Target, a CarboxypepD_reg-like domain-containing protein from Bacteria: MRFKITFFISFFFCIFSAFGQRTLSGKTIDQFLESAIGITIFDKDTTKIGQSDLNGYFQIELPKETDTLIFAGVGYEWATIAVPKECKNLELVLFMASTYDFMSPKKVDRLRKKEFEKLSELHTQAFQKGIFKTEKPCAIRKFEPDFPELDKIRRQHKLTKKEIKTKFKELKIGDIIKVPTQTWSAYTNGTDFGCLITGMVIGKNKKKRGYNLIIKVTDNLCEKDKAIYNGNPVKIGDSITHNMKYFKIITE
Starting binder, a 64-residue minibinder: SRREIRDELREEIIELFSKNVNDDEKIFKIHELYKQLLKVKDKEEFQELVDKIIDLIEELEKEI

Backbone model:
């Protein structure tokens, strides 16, 4: 009796384990079609499940229900991959990361997106040269911005052309408004907006390039950093010219 | 220079990871910190990230 029960429990355990696994193989290269080294492969829970070899090849075992992998490499842009169940050979181009020194976060993500848009061409070239074995990638990738909060902030504060015209008409000399600026710390945190300054409207003009407010700074809410507007430090008592097209005023 | 520091740190991390380290949390954290190191502009924040990465490398070396 005891031997039969133990044998059955062990047998069930082995069968259950075999149904829960699949093999995924592939290769990682960079944008120059050279092998990508030092790539660690994680699941969505950040558990290490494999790594690439010195030639960029990998072979990993993963649960069949696993649908997301993170390819992280030191000096590479990460790739988060939704892996279809039918994908058995995953061939990836991983871009070497750049620092983009002295560029705004917006410009950095614009340039990175431009390079990302070359993925299809790079995959085709790798296939034609025999570096990749499949012509069509088995997973579709989306561009992942380094500064993702920037677009959300812009959408929340963007005024339409009609709203700009209406608000410009309603604003009066003496009105107190808040204007987003840059600071050194905001620049290092990867946003176009550092903080808000408060100012009084002291002038208004409409030029062919848009609706402009002339604002005397009355308060600076920027922490220990210097507020910067159009590349110049801003202090209380200064006058700035704000084009409502670029940085919309904040009513709250 | 900052480039030299990043390059030296990258080489050290790749060498460490070739040694079959098993601490997934620390391995992921090193990757995450190095990603931040590539983006940081502030000199003091750069040094803080370097120090954190070095500390994790030393902790992982003790686990081998």
């Amino acid at each position: 009796m005891r031997f039969k029960i133990t044998f059955f429990i062990s047998f069930f355990f082995c069968i259950f384990s075999a149904f829960g696994q699949r093999t995924l193989s592939g290769k990682t290269i960079d944008q120059f079609l050279e092998s990508a080294i030092g790539i660690t492969i994680f699941d969505k829970d950040t558990t290490k499940i494999g790594q690439s070899d010195l030639n960029g090849y990998f072979q990993i075992e993963l649960p069949k229900e696993t649908d997301t992998l993170i390819f992280a490499g030191v000096g590479y842009e990460w790739a988060t991959i939704a892996v279809p169940k039918e994908c058995k050979n995953l061939e990836l181009v991983l871009f070497m990361a750049s620092t983009y020194d002295f560029m705004s976060p917006k410009k950095v993500d614009r340039l990175r997106k431009k390079e990302f848009e070359k993925l299809s061409e790079l995959h085709t070239q790798a296939f034609q040269k025999g570096i990749f074995k499949t012509e069509k990638p088995c997973a579709i990738r989306k561009f992942e911005p380094d500064f993702p909060e920037l677009d959300k902030i812009r959408r929340q504060h963007k005024l339409t052309k009609k709203e700009i015209k209406t608000k410009f008409k309603e604003l009066k000399i003496g009105d107190i408004i808040k204007v987003p600026t840059q600071t050194w710390s905001a620049y290092t945190n990867g946003t176009d907006f550092g903080c808000l300054i408060t100012g009084m409207v002291i002038g208004k003009n409409k030029k062919k390039r848009g609706y402009n407010l002339i604002i005397k700074v009355t308060d600076n809410l920027c922490e220990k950093d210097k507020a910067i507007y159009n590349g110049n430090p801003v202090k209380i008592g200064d006058s700035i010219t704000h084009n409502m097209k670029y940085f919309k005023i904040i009513t709250e | 220079s900052r480039r030299e520091i990043r390059d030296e740190l990258r080489e050290e991390i790749i060498e460490l990871f070739s040694k079959n380290v098993n601490d997934d949390e620390k391995i992921f954290k090193i990757h995450e910190l190095y990603k931040q190191l590539l983006k940081v502009k502030d000199k003091e924040e750069f040094q803080e990230l370097v120090d954190k990465i070095i500390d994790l490398i030393e902790e992982l070396e003790k686990e081998i």

The site on the target was a mixed surface. Strand residues T40, F42 and A72 sat beside loop residues T46, K48, G73, V74, G75 and W78, with T188 on a nearby helix and D146 on another loop. The starting binder covered it mostly with its first two helices. On helix 1, R10 and I13 packed on V74, and R10's side chain also hydrogen-bonded to V74's backbone. On helix 2, D24 met K48, F28 lay against F42, T46 and W78, and H31 packed among T40, F42, A72, G73 and W78 while hydrogen-bonding to T40. Further along, Y34 covered V74 and G75, K35 packed on W78, and K39 packed on D146 and F147.

Each trial applied one or more swaps to the template, the best design so far. Nothing here was measured: the structures are modelled, and each change in binding reflects how a structure prediction model scored that variant's interface.

## Trial 1: D24Y

The swap was D24Y, at the start of helix 2. Computed binding went down sharply, and the template stayed as it was. The binder's D24 had packed on the target's K48 and hydrogen-bonded to its backbone through its side chain. Y24 still packed on K48, but the hydrogen bond was gone. That loss probably mattered more than the extra aromatic surface.

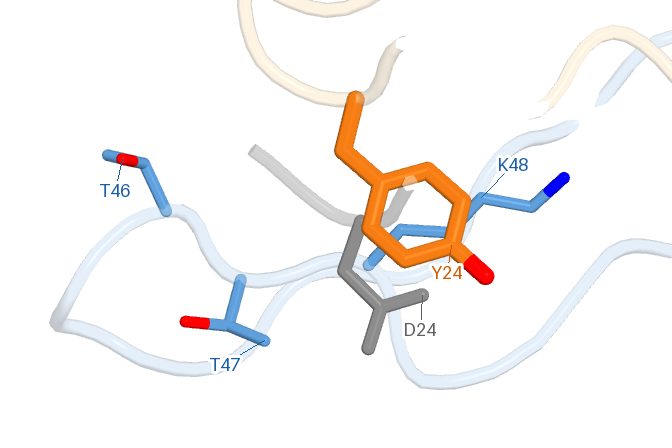
Close-up of D24Y near the target's T46, T47 and K48, with the old side chain in gray, the new one in orange and the target's residues in blue. Only one of the repeated predictions is pictured each time, with dashes for its possible hydrogen bonds; the discussion ignores those that don't recur across predictions.

## Trial 2: H31A, L38S, K41L

Three swaps came together: H31A and L38S on helix 2, and K41L in the loop after it. The result was a much poorer predicted binder, so the template was kept. The model could not place the variant reliably, so its new contacts are unknown. At stake were H31's hydrogen bond to T40 and its broad packing, K41's side-chain hydrogen bond to the backbone of Y100, and L38's slight touch on G75, A97 and T99. Alanine is small and nonpolar, so it could replace little of what H31 did, though the trial does not separate the three swaps.

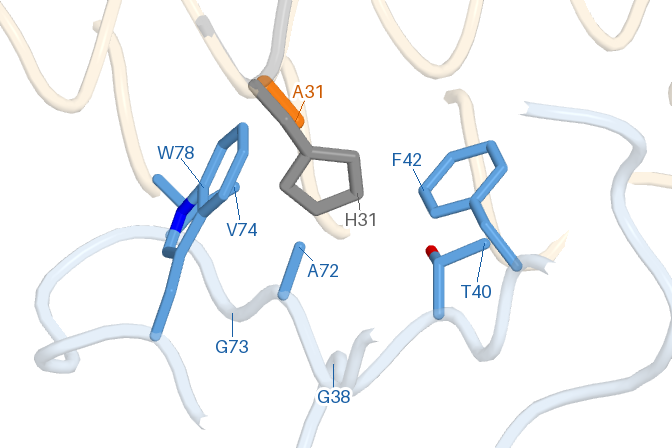
Close-up of H31A, laid onto the earlier design's pose, with the target's T40, F42, A72, G73 and W78 among the residues drawn.

## Trial 3: F17D, D24N, F28T

The swaps were F17D near the end of helix 1, with D24N and F28T on helix 2. Together they were expected to reduce affinity greatly, and the template did not change. No trustworthy pose came out. In the template, F17 only grazed T40, Q51 and V74, D24 held K48, and F28 packed on F42, T46 and W78. Threonine has no aromatic ring to offer F42 and W78, which may be part of the cause, but the blame cannot be divided.

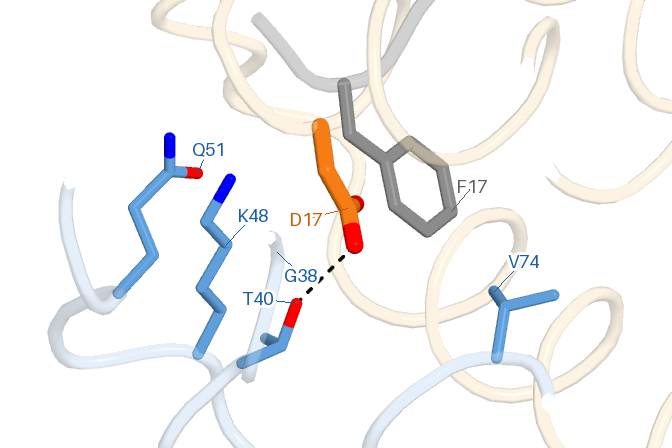
Close-up of F17D with the target's G38, T40, K48, Q51 and V74.

## Trial 4: D24Q, H31W, K35M

This trial changed three helix 2 residues: D24Q, H31W and K35M. Computed binding dropped by a wide margin, leaving the template in place. The variant's position was again uncertain. The template had D24 on K48, H31 in the pocket around T40 and W78, and K35 packed on W78. Tryptophan is much larger than histidine, so crowding at position 31 is one plausible reason among several.

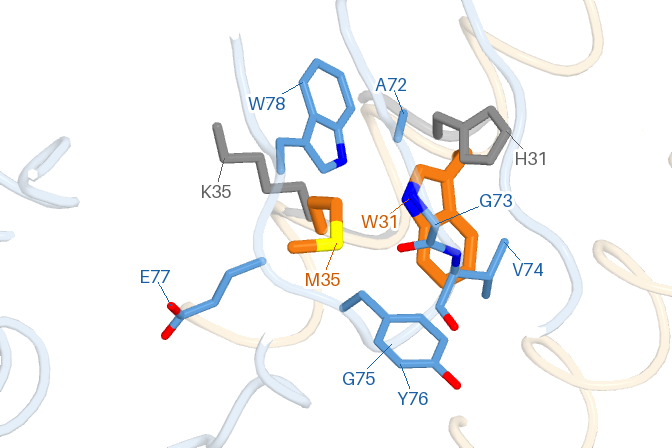
Close-up of H31W and K35M, laid onto the earlier design's pose, with target residues from A72 to W78.

## Trial 5: E32P, K39L

The swaps were E32P in the middle of helix 2 and K39L towards its end. The pair made a far poorer predicted binder, and the template stood. E32 had only brushed W78, while K39 had packed on D146 and F147. The model gave no dependable placement for either new residue. Proline fits badly inside a helix, and leucine gives up the positive charge that suited D146. Either could have contributed.

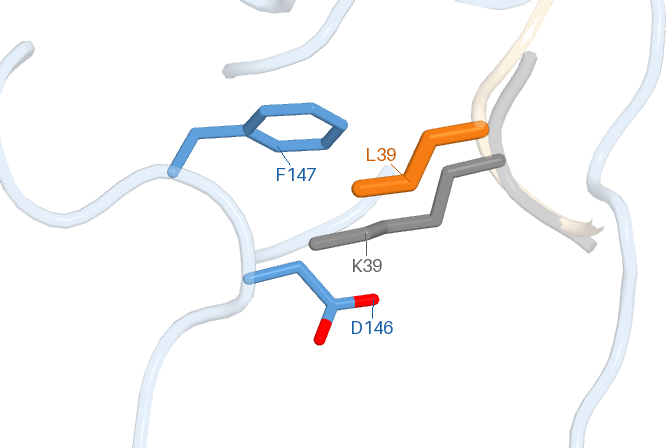
Close-up of K39L, laid onto the earlier design's pose, with the target's D146 and F147.

## Trial 6: S18L

The single swap was S18L, at the end of helix 1. Computed binding went up, and the variant became the new template. S18 had made no steady contact with the target, whereas L18 packed on I37. Nonpolar surface meeting nonpolar surface is a likely reason. Elsewhere, the binder's K39 now formed a salt bridge with D146.

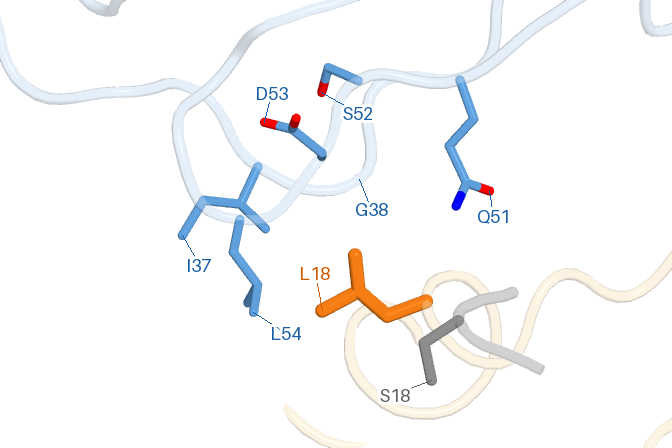
Close-up of S18L with the target's I37, G38, Q51, S52, D53 and L54.

## Trial 7: R10H, D24E, F28L

R10H on helix 1 was combined with D24E and F28L on helix 2. Affinity was expected to fall steeply, so the S18L template was kept. R10 had been hydrogen-bonded to V74's backbone, D24 had held K48 and touched T47, and F28 had packed on F42, T46 and W78. None of the replacements could be placed with confidence. Leucine is nonpolar like phenylalanine but not aromatic, which may have hurt beside F42 and W78. The trial cannot tell this apart from the other two changes.

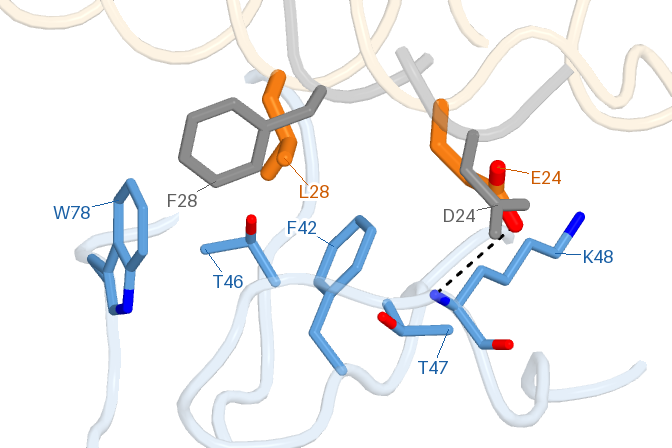
Close-up of D24E and F28L with the target's F42, T46, T47, K48 and W78.

## Trial 8: F28S, Q36T

Two helix 2 swaps, F28S and Q36T, were made together. The variant was a much weaker predicted binder, and the template held. S28 kept only F42, losing T46 and W78, and D24 lost its hydrogen bond to K48's backbone. T36 gained packing on W184 and T188, where Q36 had barely reached N189, but this did not make up the difference. The likeliest reason is the small, polar serine leaving W78 uncovered.

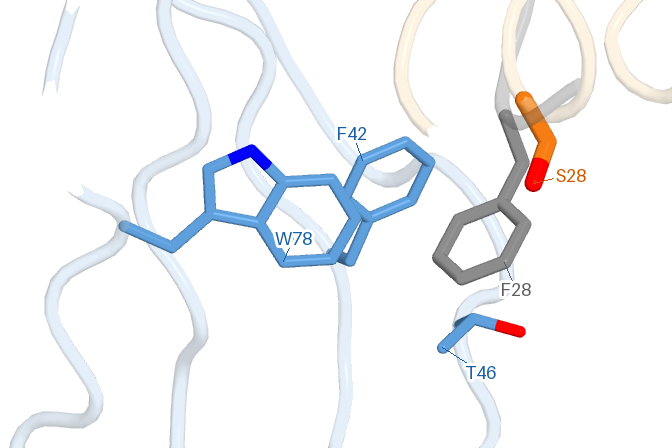
Close-up of F28S with the target's F42, T46 and W78.

## Trial 9: V21P, D24S

V21P, in the loop between helices 1 and 2, was paired with D24S. This was a better predicted binder and became the template. Position 21 kept its backbone hydrogen bond to K48. S24 still packed on T47 and hydrogen-bonded to K48's backbone through its side chain, and N20 added a hydrogen bond to K48. K41's bond to Y100 disappeared. Serine is small and polar, so it could keep the key bond without aspartate's charge, but the gain belongs to the pair.

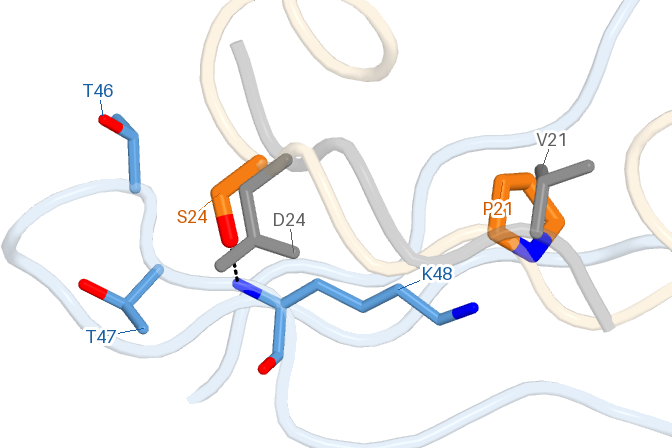
Close-up of V21P and D24S with the target's T46, T47 and K48.

## Trial 10: N22T, Q36M, L49I

The swaps were N22T in the first loop, Q36M on helix 2 and L49I on helix 3. Together they were expected to enhance affinity, and the trio was carried forward. Positions 22 and 49 had no steady target contact before or after. M36 packed on T188, where Q36 had held nothing steadily. Methionine's nonpolar surface may have helped there, although the other two swaps could have acted indirectly.

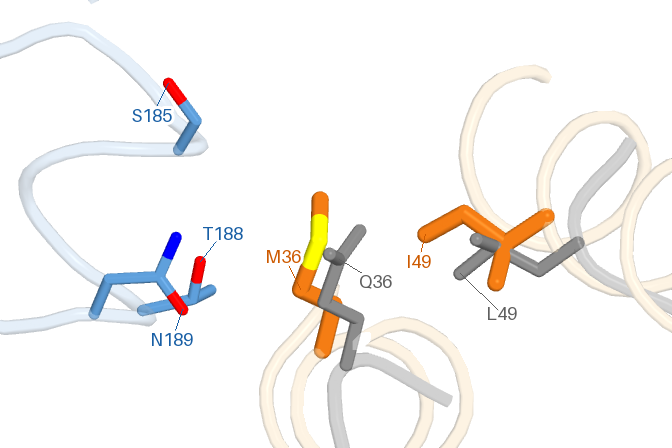
Close-up of Q36M and L49I with the target's S185, T188 and N189.

## Trial 11: F17L, L18Y, L38Q

F17L and L18Y on helix 1 were joined by L38Q on helix 2. Computed binding was essentially unchanged, and the template stayed. L17 kept the backbone hydrogen bond to Q51 and also packed on G38. L18 had packed on L54; Y18 did too, while reaching G38 and D53 and hydrogen-bonding to the backbones of G38, S52 and D53. Q38 made the same faint touches as leucine, and I27 lost its packing on T40. The contacts do not explain why so many additions brought no gain.

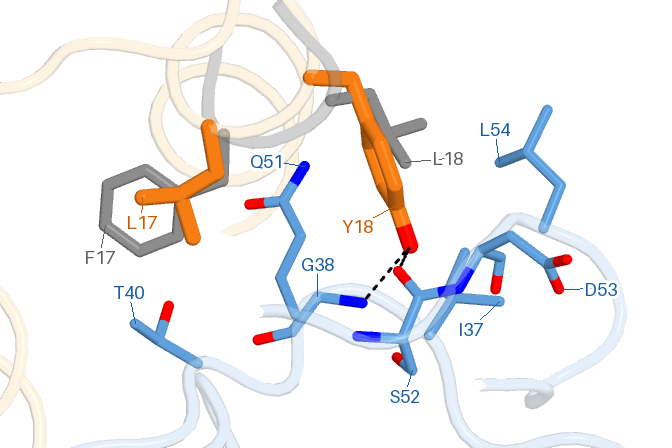
Close-up of F17L and L18Y with the target's I37, G38, T40, Q51, S52, D53 and L54.

## Trial 12: I13T, L18E, I27T

I13T and L18E on helix 1 were tried with I27T on helix 2. The variant was a poorer predicted binder, so the template was retained. T13 still packed on V74, E18 on L54, and T27 on T40 and now F42. N20 and S24 even gained packing on Q51 and K48. Since contacts were largely kept, the drop may reflect three nonpolar side chains turning polar or charged at once.

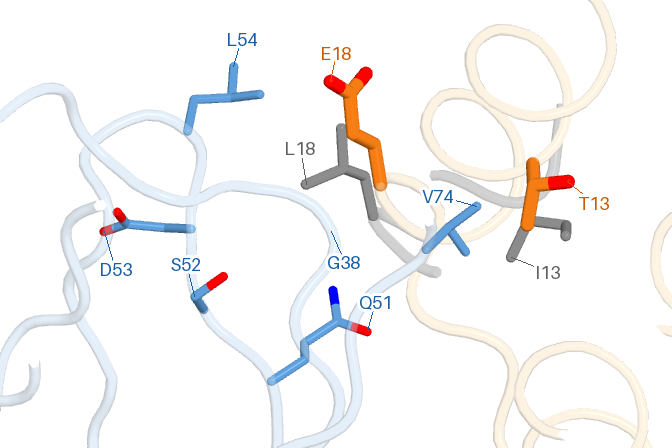
Close-up of I13T and L18E with the target's G38, Q51, S52, D53, L54 and V74.

## Trial 13: V40Y

V40Y was a lone swap in the loop after helix 2. Computed binding went down heavily, and the template remained. V40 had packed on W184, but the model could not settle where Y40 belonged. Tyrosine is much bulkier than valine, so the space beside W184 was possibly too tight.

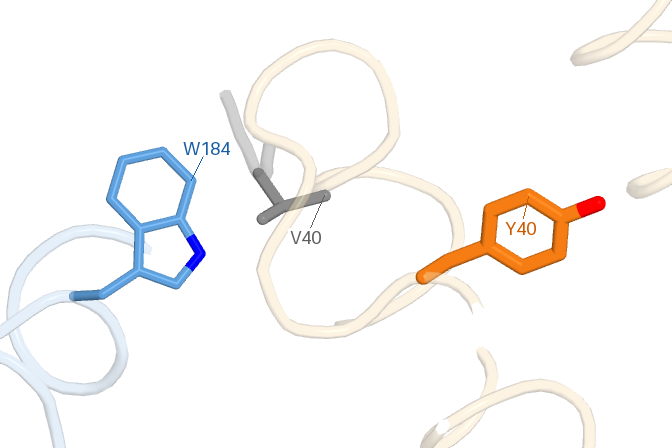
Close-up of V40Y, laid onto the earlier design's pose, with the target's W184.

## Trial 14: I13V

I13V was made alone on helix 1. Predicted affinity barely moved, and the template was not replaced. Both side chains packed on V74. Valine is slightly smaller but equally nonpolar, which fits the flat result.

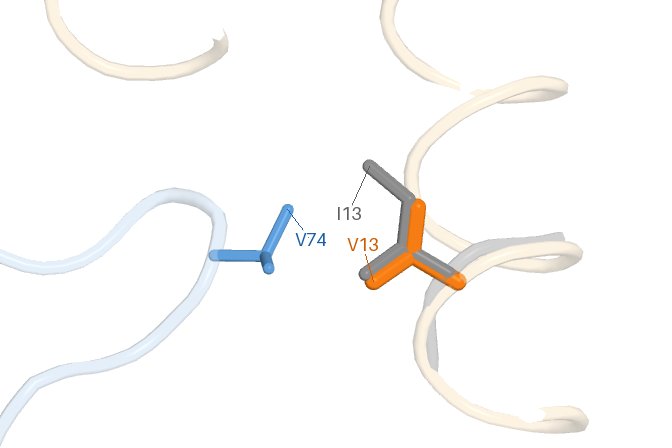
Close-up of I13V with the target's V74.

## Trial 15: R2F, L18S, E48D

R2F and L18S on helix 1 were combined with E48D on helix 3. The variant was about level with the template as a predicted binder, and the template was kept. Positions 2 and 48 made no steady target contact either way. S18 lost L54 and only skimmed Q51. The contacts do not show why that loss cost nothing here.

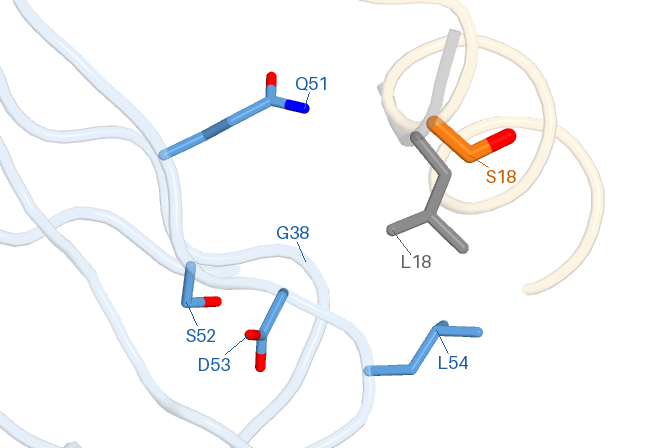
Close-up of L18S with the target's G38, Q51, S52, D53 and L54.

## Trial 16: S24I, D42P, E44M

S24I on helix 2 came with D42P in the next loop and E44M on helix 3. Affinity was expected to drop severely, and the template was unchanged. I24 packed on K48, but its nonpolar side chain could not keep serine's hydrogen bond to K48's backbone. The bonds from N20 and P21 to K48 went too, as did I27's packing on T40. Position 42 moved from a light touch on P233 to one on G231, and position 44 touched nothing. Losing the hold on K48 is the likeliest reason, though the swaps were not tested apart.

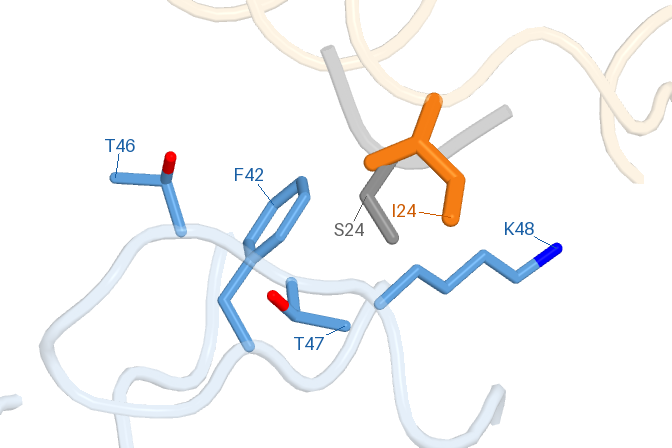
Close-up of S24I with the target's F42, T46, T47 and K48.

## Final design

The best design was the template set in trial 10, carrying S18L, V21P, N22T, D24S, Q36M and L49I. It was a far better predicted binder than the start.

Final binder: SRREIRDELREEIIELFLKNPTDSEKIFKIHELYKMLLKVKDKEEFQEIVDKIIDLIEELEKEI

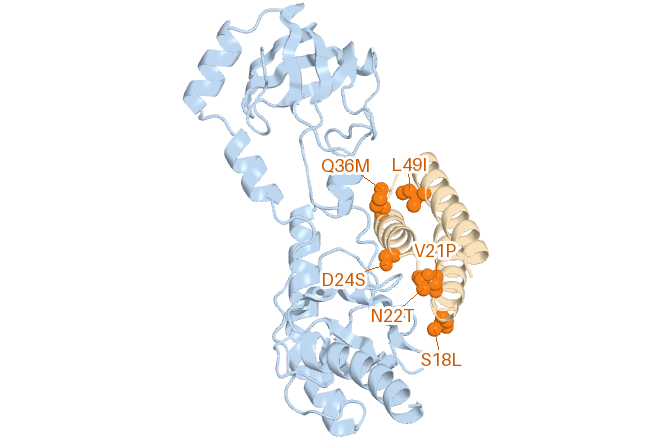
The whole final complex, with the target in pale blue, the binder in pale orange and the side chains that differ from the start as orange spheres.

## What this target wants from a binder

The predictions favor an aromatic side chain at position 28, where F28 covers F42, T46 and W78. Threonine, leucine and serine there all came with large losses, though always alongside other swaps. Histidine at 31 is also worth keeping, since alanine and tryptophan both appeared in failing combinations.

At position 24, the predictions favor a small polar residue that hydrogen-bonds to K48's backbone. Aspartate and serine did so; tyrosine, tested alone, lost the bond and much of the computed binding. Position 13 wants a modest nonpolar side chain against V74, and isoleucine and valine served equally well.

Position 18 is less settled. Leucine helped when first introduced, yet later combinations with tyrosine or serine scored about the same, and one with glutamate scored worse. Position 36 seems to suit methionine beside T188, with the credit shared. Position 40 should stay small beside W184, and lysine at 39 is a sensible match for D146 and the nearby T188 backbone. What to avoid is bulk at position 40, a nonpolar side chain at 24 and, more tentatively, proline within helix 2.